# Side-chain changes in a minibinder against a DUF4440 protein

The target is a DUF4440 domain-containing protein from Pseudomonadota.

Target sequence: MTTQKDIMELERRFWQAMVDMDVDTAISLLDRDSVSVSGGGIHAFTPDEYKAMALAGDGRITAFEFSDERVIFPTPDVAVASYRADQSFTVGGERHDMVVYDTTTWVRKNGAWVASAHTETPRQPAS

Starting binder sequence: HRKTLKEALLEVAEAYSEEQGAKPVWIYLSSMSGKLYFIFRNGSDVGMEVEEAKAKAREILAAQ

All structures and outcomes here come from a prediction model rather than measurement, so real binding may differ.

## 1. Glutamate 51 to asparagine

In the binder's second helix, Glu51 hydrogen-bonds to the backbone of target Asp58, close to that residue's negative charge. Changing it to asparagine leaves predicted affinity about the same, and the starting design remains the incumbent. Asn51 cannot be placed reliably, so it is unclear why removing the like charge brings no gain.

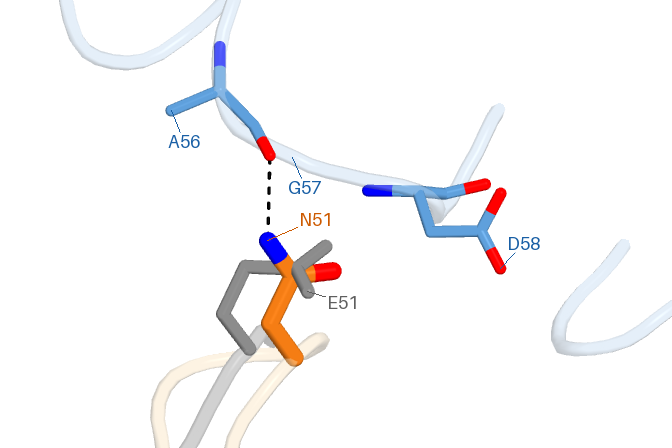
Glutamate 51 (gray) to asparagine (orange), with target Ala56, Gly57 and Asp58 in blue. Each close-up shows one of several predicted models, with close polar atoms joined by dashes; the text follows the consensus of the predictions, so the two can differ.

## 2. Glycine 43 to methionine

Gly43, in the binder's third strand, only grazes target Gln124 and Pro125. The predicted effect of methionine is negative, and glycine stays. The modelled arrangement is too uncertain to show why.

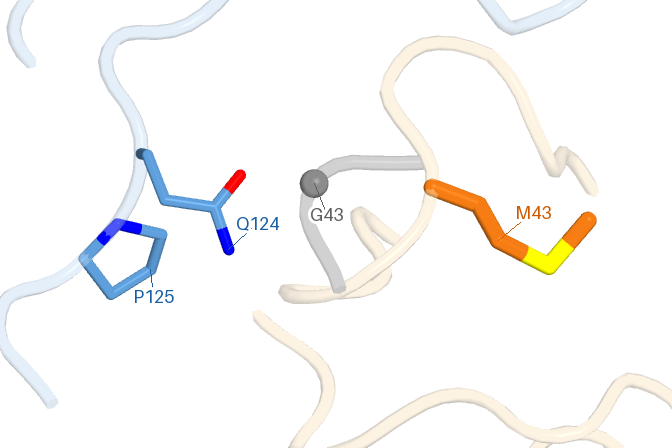
Glycine 43 to methionine, beside target Gln124 and Pro125.

## 3. Aspartate 45 to glutamate

Further along that strand, Asp45 rests against target Gly39 and hydrogen-bonds to the backbone of Gly40. With glutamate, predicted affinity increases, and this design becomes the incumbent. Glu45 bonds to the Gly39 backbone and reaches target Pro122, while binder Ile27 and Tyr28 lose contact with target His96 and Phe89, respectively. The extra reach may help in this particular setting.

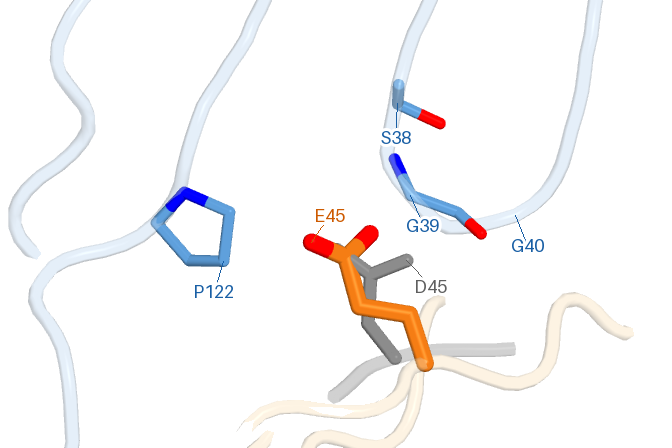
Aspartate 45 to glutamate, with target Gly39, Gly40 and Pro122.

## 4. Glycine 34 to histidine

Gly34, in the binder's second strand, scarcely meets target Met53. The histidine design is a far better predicted binder and is carried forward. His34 hydrogen-bonds to target Tyr50 and lies against Tyr50, Met53 and Ala54. Its ring probably covers a largely nonpolar helical surface that glycine leaves bare.

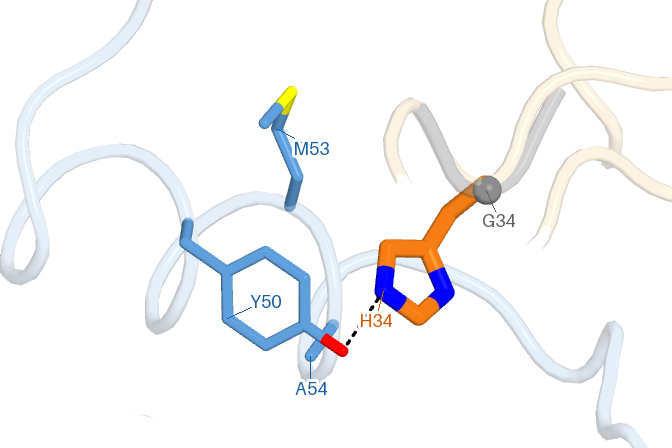
Glycine 34 to histidine, with target Tyr50, Met53 and Ala54.

## 5. Leucine 5 to alanine

Leu5, in the binder's first helix, sits against target Gly92 and Glu94. Shortening it to alanine decreases predicted affinity, so leucine is retained. Ala5 touches only Glu94, and a new contact between binder Met32 and target Leu30 does not compensate. Reaching Gly92 seems to require a larger side chain.

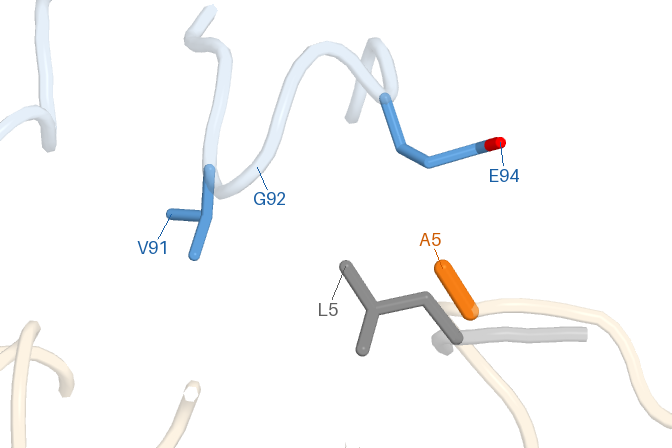
Leucine 5 to alanine, near target Val91, Gly92 and Glu94.

## 6. Glutamate 45 to glycine

This change removes the side chain of binder Glu45, which contacts target Gly39 and Pro122. The result is a poorer predicted binder, and the incumbent stands. Gly45 hardly reaches Gly39, although binder Tyr28 gains contact with target Gln87 and a hydrogen bond to Glu120. Glycine's flexibility may also unsettle the strand.

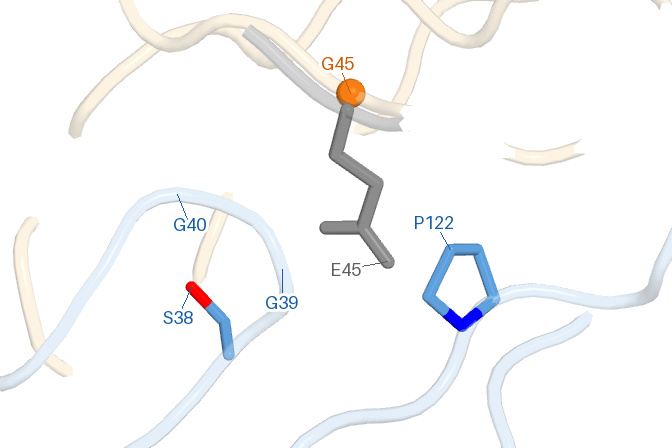
Glutamate 45 to glycine, with target Gly39 and Pro122.

## 7. Serine 33 to threonine

Ser33, in the loop joining the binder's first two strands, leans on target His43. Threonine has a positive predicted effect and joins the incumbent. Thr33 meets the same histidine, while binder Lys35 loses touch with it. These contacts do not explain the gain, though the branched side chain might steady the loop.

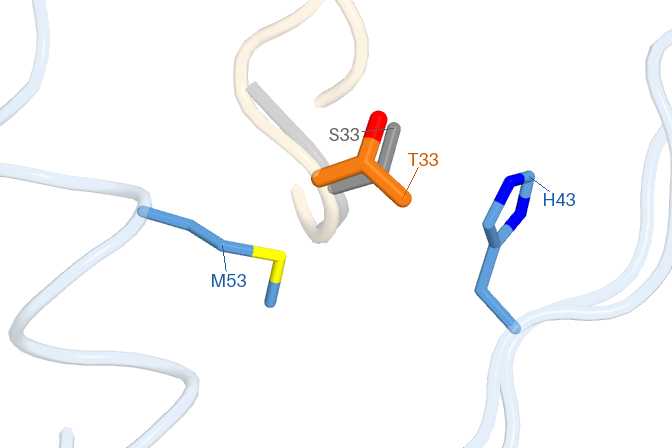
Serine 33 to threonine, near target His43 and Met53.

## 8. Tryptophan 26 to aspartate, tyrosine 37 to methionine, lysine 54 to leucine

In the binder's strands, Trp26 covers target Met98 and Arg123 through Pro125, and Tyr37 touches target Gly40. Lys54, in its second helix, forms a salt bridge with target Asp58 and contacts Val91 and Gly92. Together the three changes increase predicted affinity, and all are kept.

Asp26 and Met37 make only marginal contact, while Leu54 retains Val91 and Gly92 without the salt bridge. Binder Ile27 and Ile39 now reach target His96 and Met98, respectively. Binder Leu5 loses a backbone hydrogen bond to target Glu94, and binder Leu36 parts from Val91. Leucine may suit the nonpolar surface around Val91, but no single change can be credited.

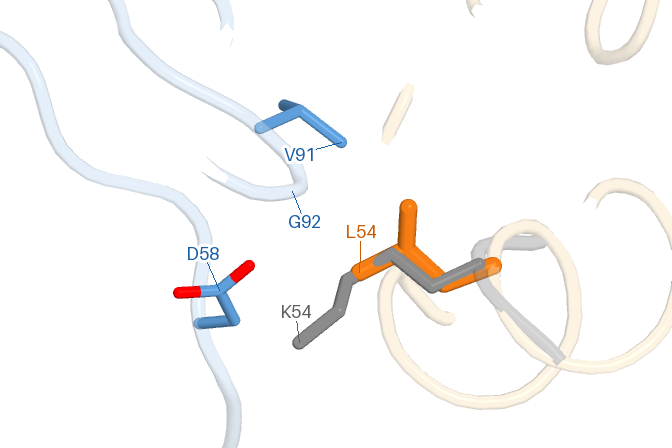
Lysine 54 to leucine, with target Asp58, Val91 and Gly92.

## 9. Glutamate 45 to serine

In the incumbent, Glu45 hydrogen-bonds to the backbone of target Gly39 and touches Pro122. The predicted effect of serine is neutral, so glutamate remains. Ser45 merely brushes target Gly39 and Gly40, and binder Lys6 loses its backbone bond to target Glu94. New contacts from binder Tyr28 to target Gln87 and Glu120 appear with glycine too, so they cannot alone explain the tolerance.

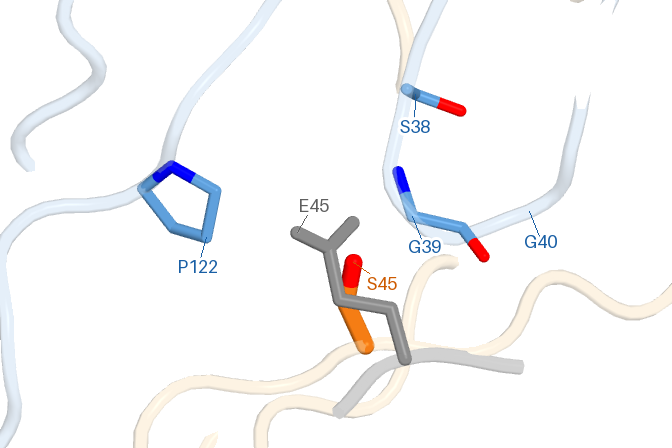
Glutamate 45 to serine, beside target Gly39, Gly40 and Pro122.

## 10. Lysine 6 to glutamine

Lys6, in the binder's first helix, lies against target His96 and makes a backbone hydrogen bond to Glu94. Predicted affinity decreases with glutamine, and the change is dropped. Gln6 keeps the His96 contact and hydrogen-bonds to it, but the Glu94 bond disappears. Lysine's positive charge may be useful near that acidic residue.

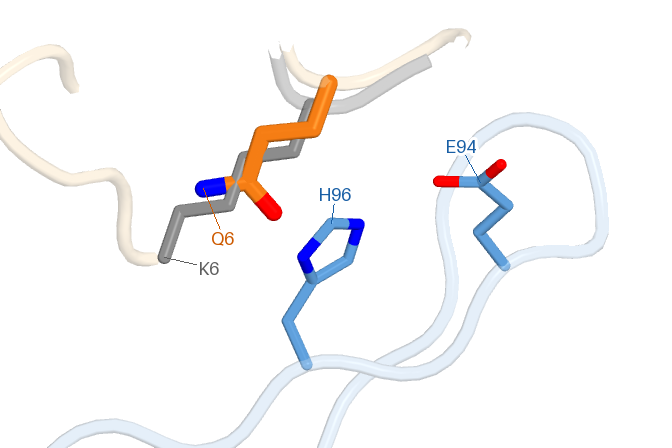
Lysine 6 to glutamine, with target Glu94 and His96.

## 11. Glutamate 45 to aspartate

Binder Glu45, against target Gly39 and Pro122, returns to the starting residue. Predicted affinity is essentially unchanged, and the incumbent keeps glutamate. Asp45 now makes the same contacts, although binder Lys6 loses its bond to target Glu94. Glutamate's earlier advantage therefore appears to depend on the surrounding sequence.

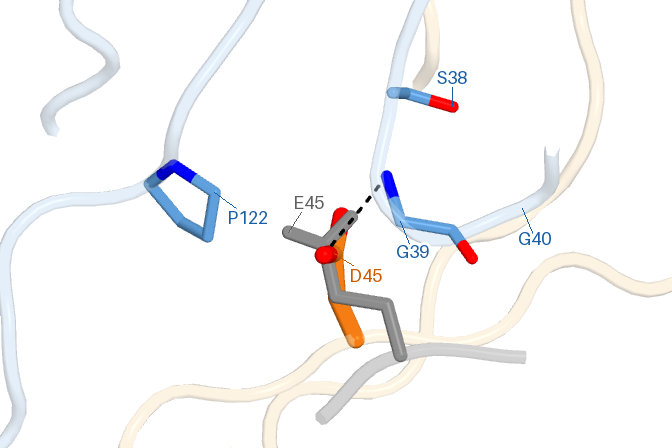
Glutamate 45 to aspartate, near target Gly39 and Pro122.

## 12. Tyrosine 28 to phenylalanine

Tyr28, in the binder's first strand, nestles against target Met98, Val100, Glu120 and Pro122. Phenylalanine gives a comparable predicted binder and is not adopted. Phe28 preserves all these contacts, suggesting that the ring matters more than the hydroxyl.

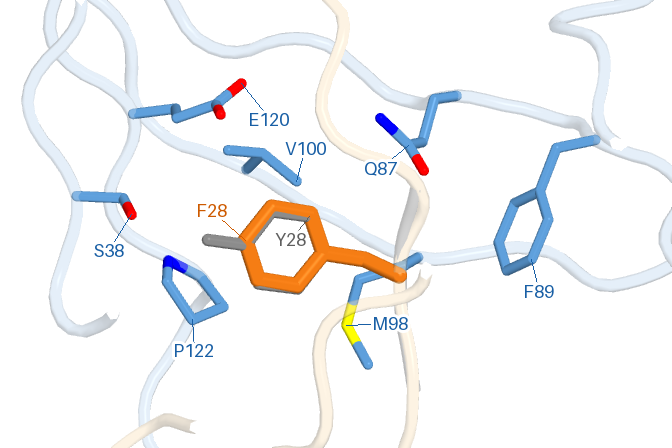
Tyrosine 28 to phenylalanine, among target Met98, Val100, Glu120 and Pro122.

## 13. Glutamate 45 to histidine

Histidine replaces binder Glu45 at its contact with target Gly39 and Pro122. The predicted effect is negative, leaving the incumbent in place. His45 keeps both contacts and the Gly39 hydrogen bond, and binder Tyr28 again adds interactions with target Gln87 and Glu120. The contacts do not account for the decrease; a rigid ring may simply fit less comfortably here.

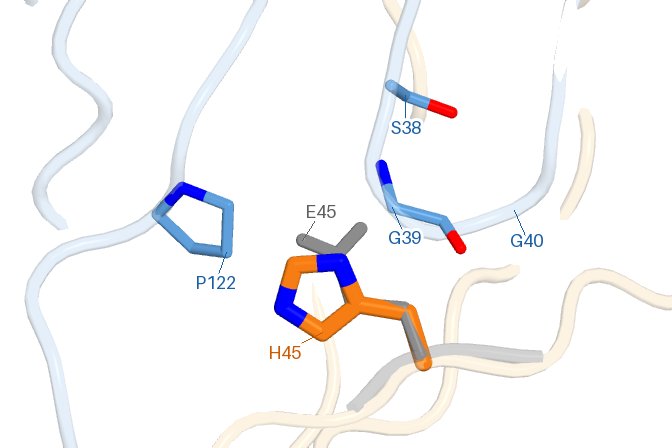
Glutamate 45 to histidine, with target Gly39 and Pro122.

## 14. Lysine 6, phenylalanine 40 and glutamate 45 to tyrosine

Binder Lys6 engages target Glu94 and His96, binder Phe40 skims target Pro125, and binder Glu45 meets target Gly39 and Pro122. With tyrosine at all three positions, the design is a far poorer predicted binder and is set aside.

Tyr6 keeps His96 but loses the Glu94 bond, and Tyr40 remains peripheral. Tyr45 adds contact with target Ser38 and a hydrogen bond to the Glu120 backbone, so added contacts do not guarantee improvement. The single changes point to losing Lys6 and placing a ring at position 45 as likely costs, but the contributions cannot be separated.

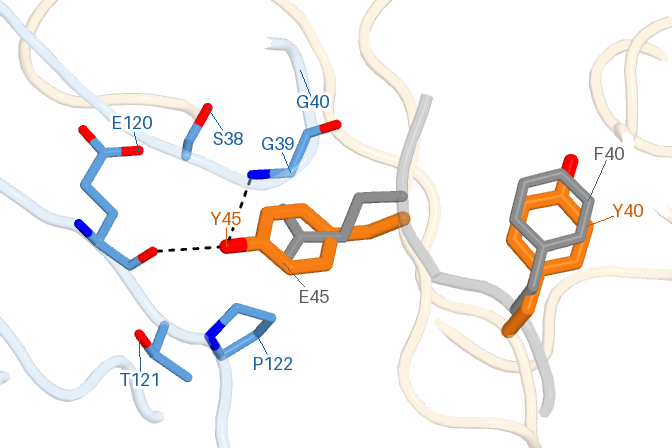
Glutamate 45 and phenylalanine 40 to tyrosine, with target Ser38, Gly39, Glu120 and Pro122.

## 15. Isoleucine 39 to phenylalanine

Ile39, in the binder's second strand, contacts target Met98, Pro122 and Pro125. Predicted affinity holds level with phenylalanine, and isoleucine stays. Phe39 trades Pro125 for target Gln124. Backbone hydrogen bonds form from binder Phe40 to target Gln124 and from binder Glu45 to target Gly39, while binder Lys6 loses its bond to target Glu94. The gains and losses may cancel.

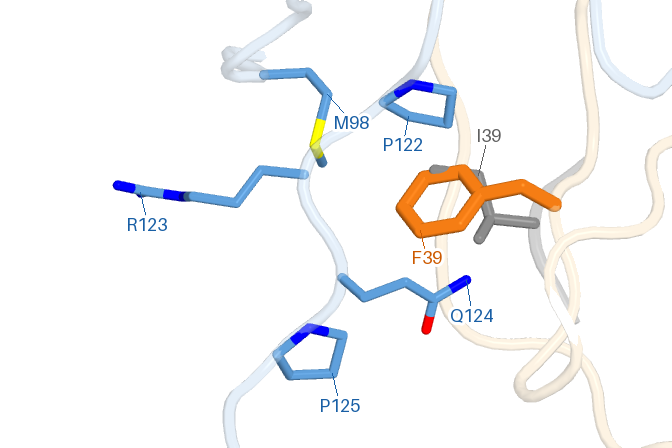
Isoleucine 39 to phenylalanine, with target Met98, Pro122, Gln124 and Pro125.

## 16. Methionine 32 to tryptophan, histidine 34 to phenylalanine, glutamate 51 to asparagine

The binder's loop residue Met32 sits among target Phe14, Ser36, Phe45 and His118. Binder His34 and Glu51 hydrogen-bond to target Tyr50 and the Asp58 backbone, respectively. The combined predicted effect is neutral, and none of the changes is kept.

Trp32 spreads further, onto target residues including Leu30 and Ala115. Phe34 loses the Tyr50 bond but reaches target Met18, and Asn51 bonds to the backbones of target Ala56 and Asp58. Broader packing may offset the lost hydrogen bond.

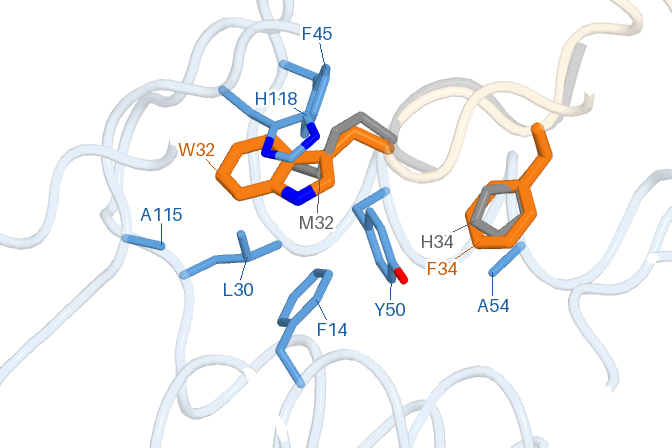
Methionine 32 to tryptophan and histidine 34 to phenylalanine, with target Phe14, Leu30, Phe45 and Tyr50.

## 17. Leucine 5 to isoleucine, methionine 32 to arginine, leucine 54 to tyrosine

Binder Leu5 and Leu54 rest on the target loop around Gly92, while binder Met32 occupies the site lined by target Phe14 and Phe45. The three changes yield a similar predicted binder, so the incumbent holds. Ile5 adds contact with target Val91 and a backbone bond to Glu94, and Tyr54 keeps leucine's partners. Arg32 retains methionine's packing, forms a salt bridge with target Glu11 and hydrogen-bonds to His118. The cost of partly burying a charge may absorb these gains.

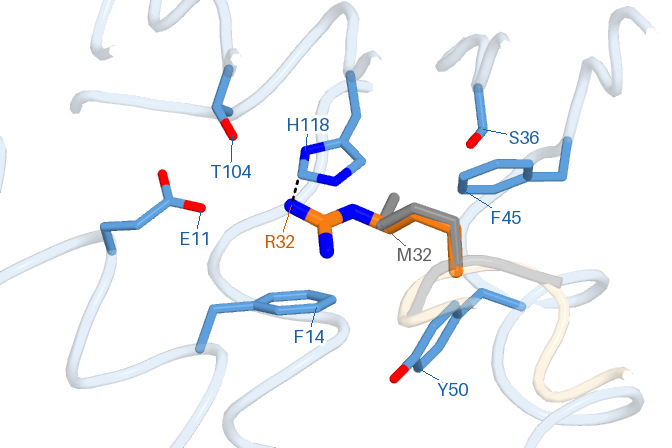
Methionine 32 to arginine, with target Glu11, Phe14, Phe45 and His118.

## What the predictions favor

Design 8 is the best overall, and a far better predicted binder than the start. It carries Asp26, Thr33, His34, Met37, Glu45 and Leu54.

Final binder sequence: HRKTLKEALLEVAEAYSEEQGAKPVDIYLSSMTHKLMFIFRNGSEVGMEVEEALAKAREILAAQ

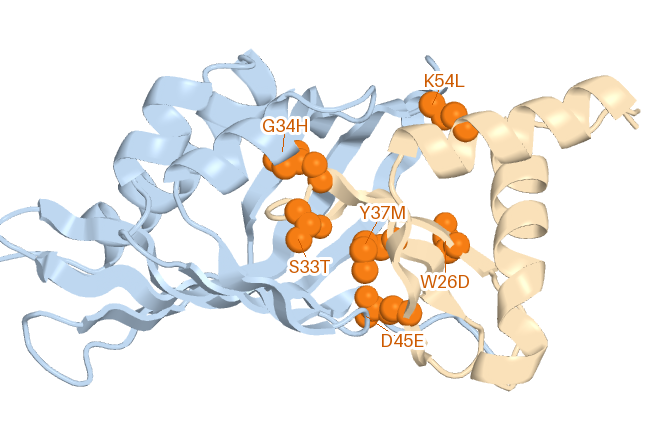
The final complex, with the target pale blue, the binder pale orange and side chains that differ from the start as orange spheres.

The modelled interface centres on the binder's first strand and the following loop. Either tyrosine or phenylalanine at position 28 serves against target Met98, Val100 and Pro122. Binder Leu29 contacts target Ile61 and Phe89, and binder Ser30 and Ser31 hydrogen-bond to target Glu120, although these three are never varied. Binder Met32 lies against target Phe14 and Phe45.

Around this core, the predictions most clearly favor histidine over glycine at binder position 34, facing the target's Tyr50 helix. They also favor threonine at 33, an aliphatic side chain larger than alanine at 5, and lysine at 6. Isoleucine or phenylalanine suits 39, while leucine at 54 is supported only in combination. Position 45 accepts glutamate, aspartate or serine. The predictions argue against glycine or histidine there, and possibly tyrosine, as well as methionine at 43 and glutamine at 6.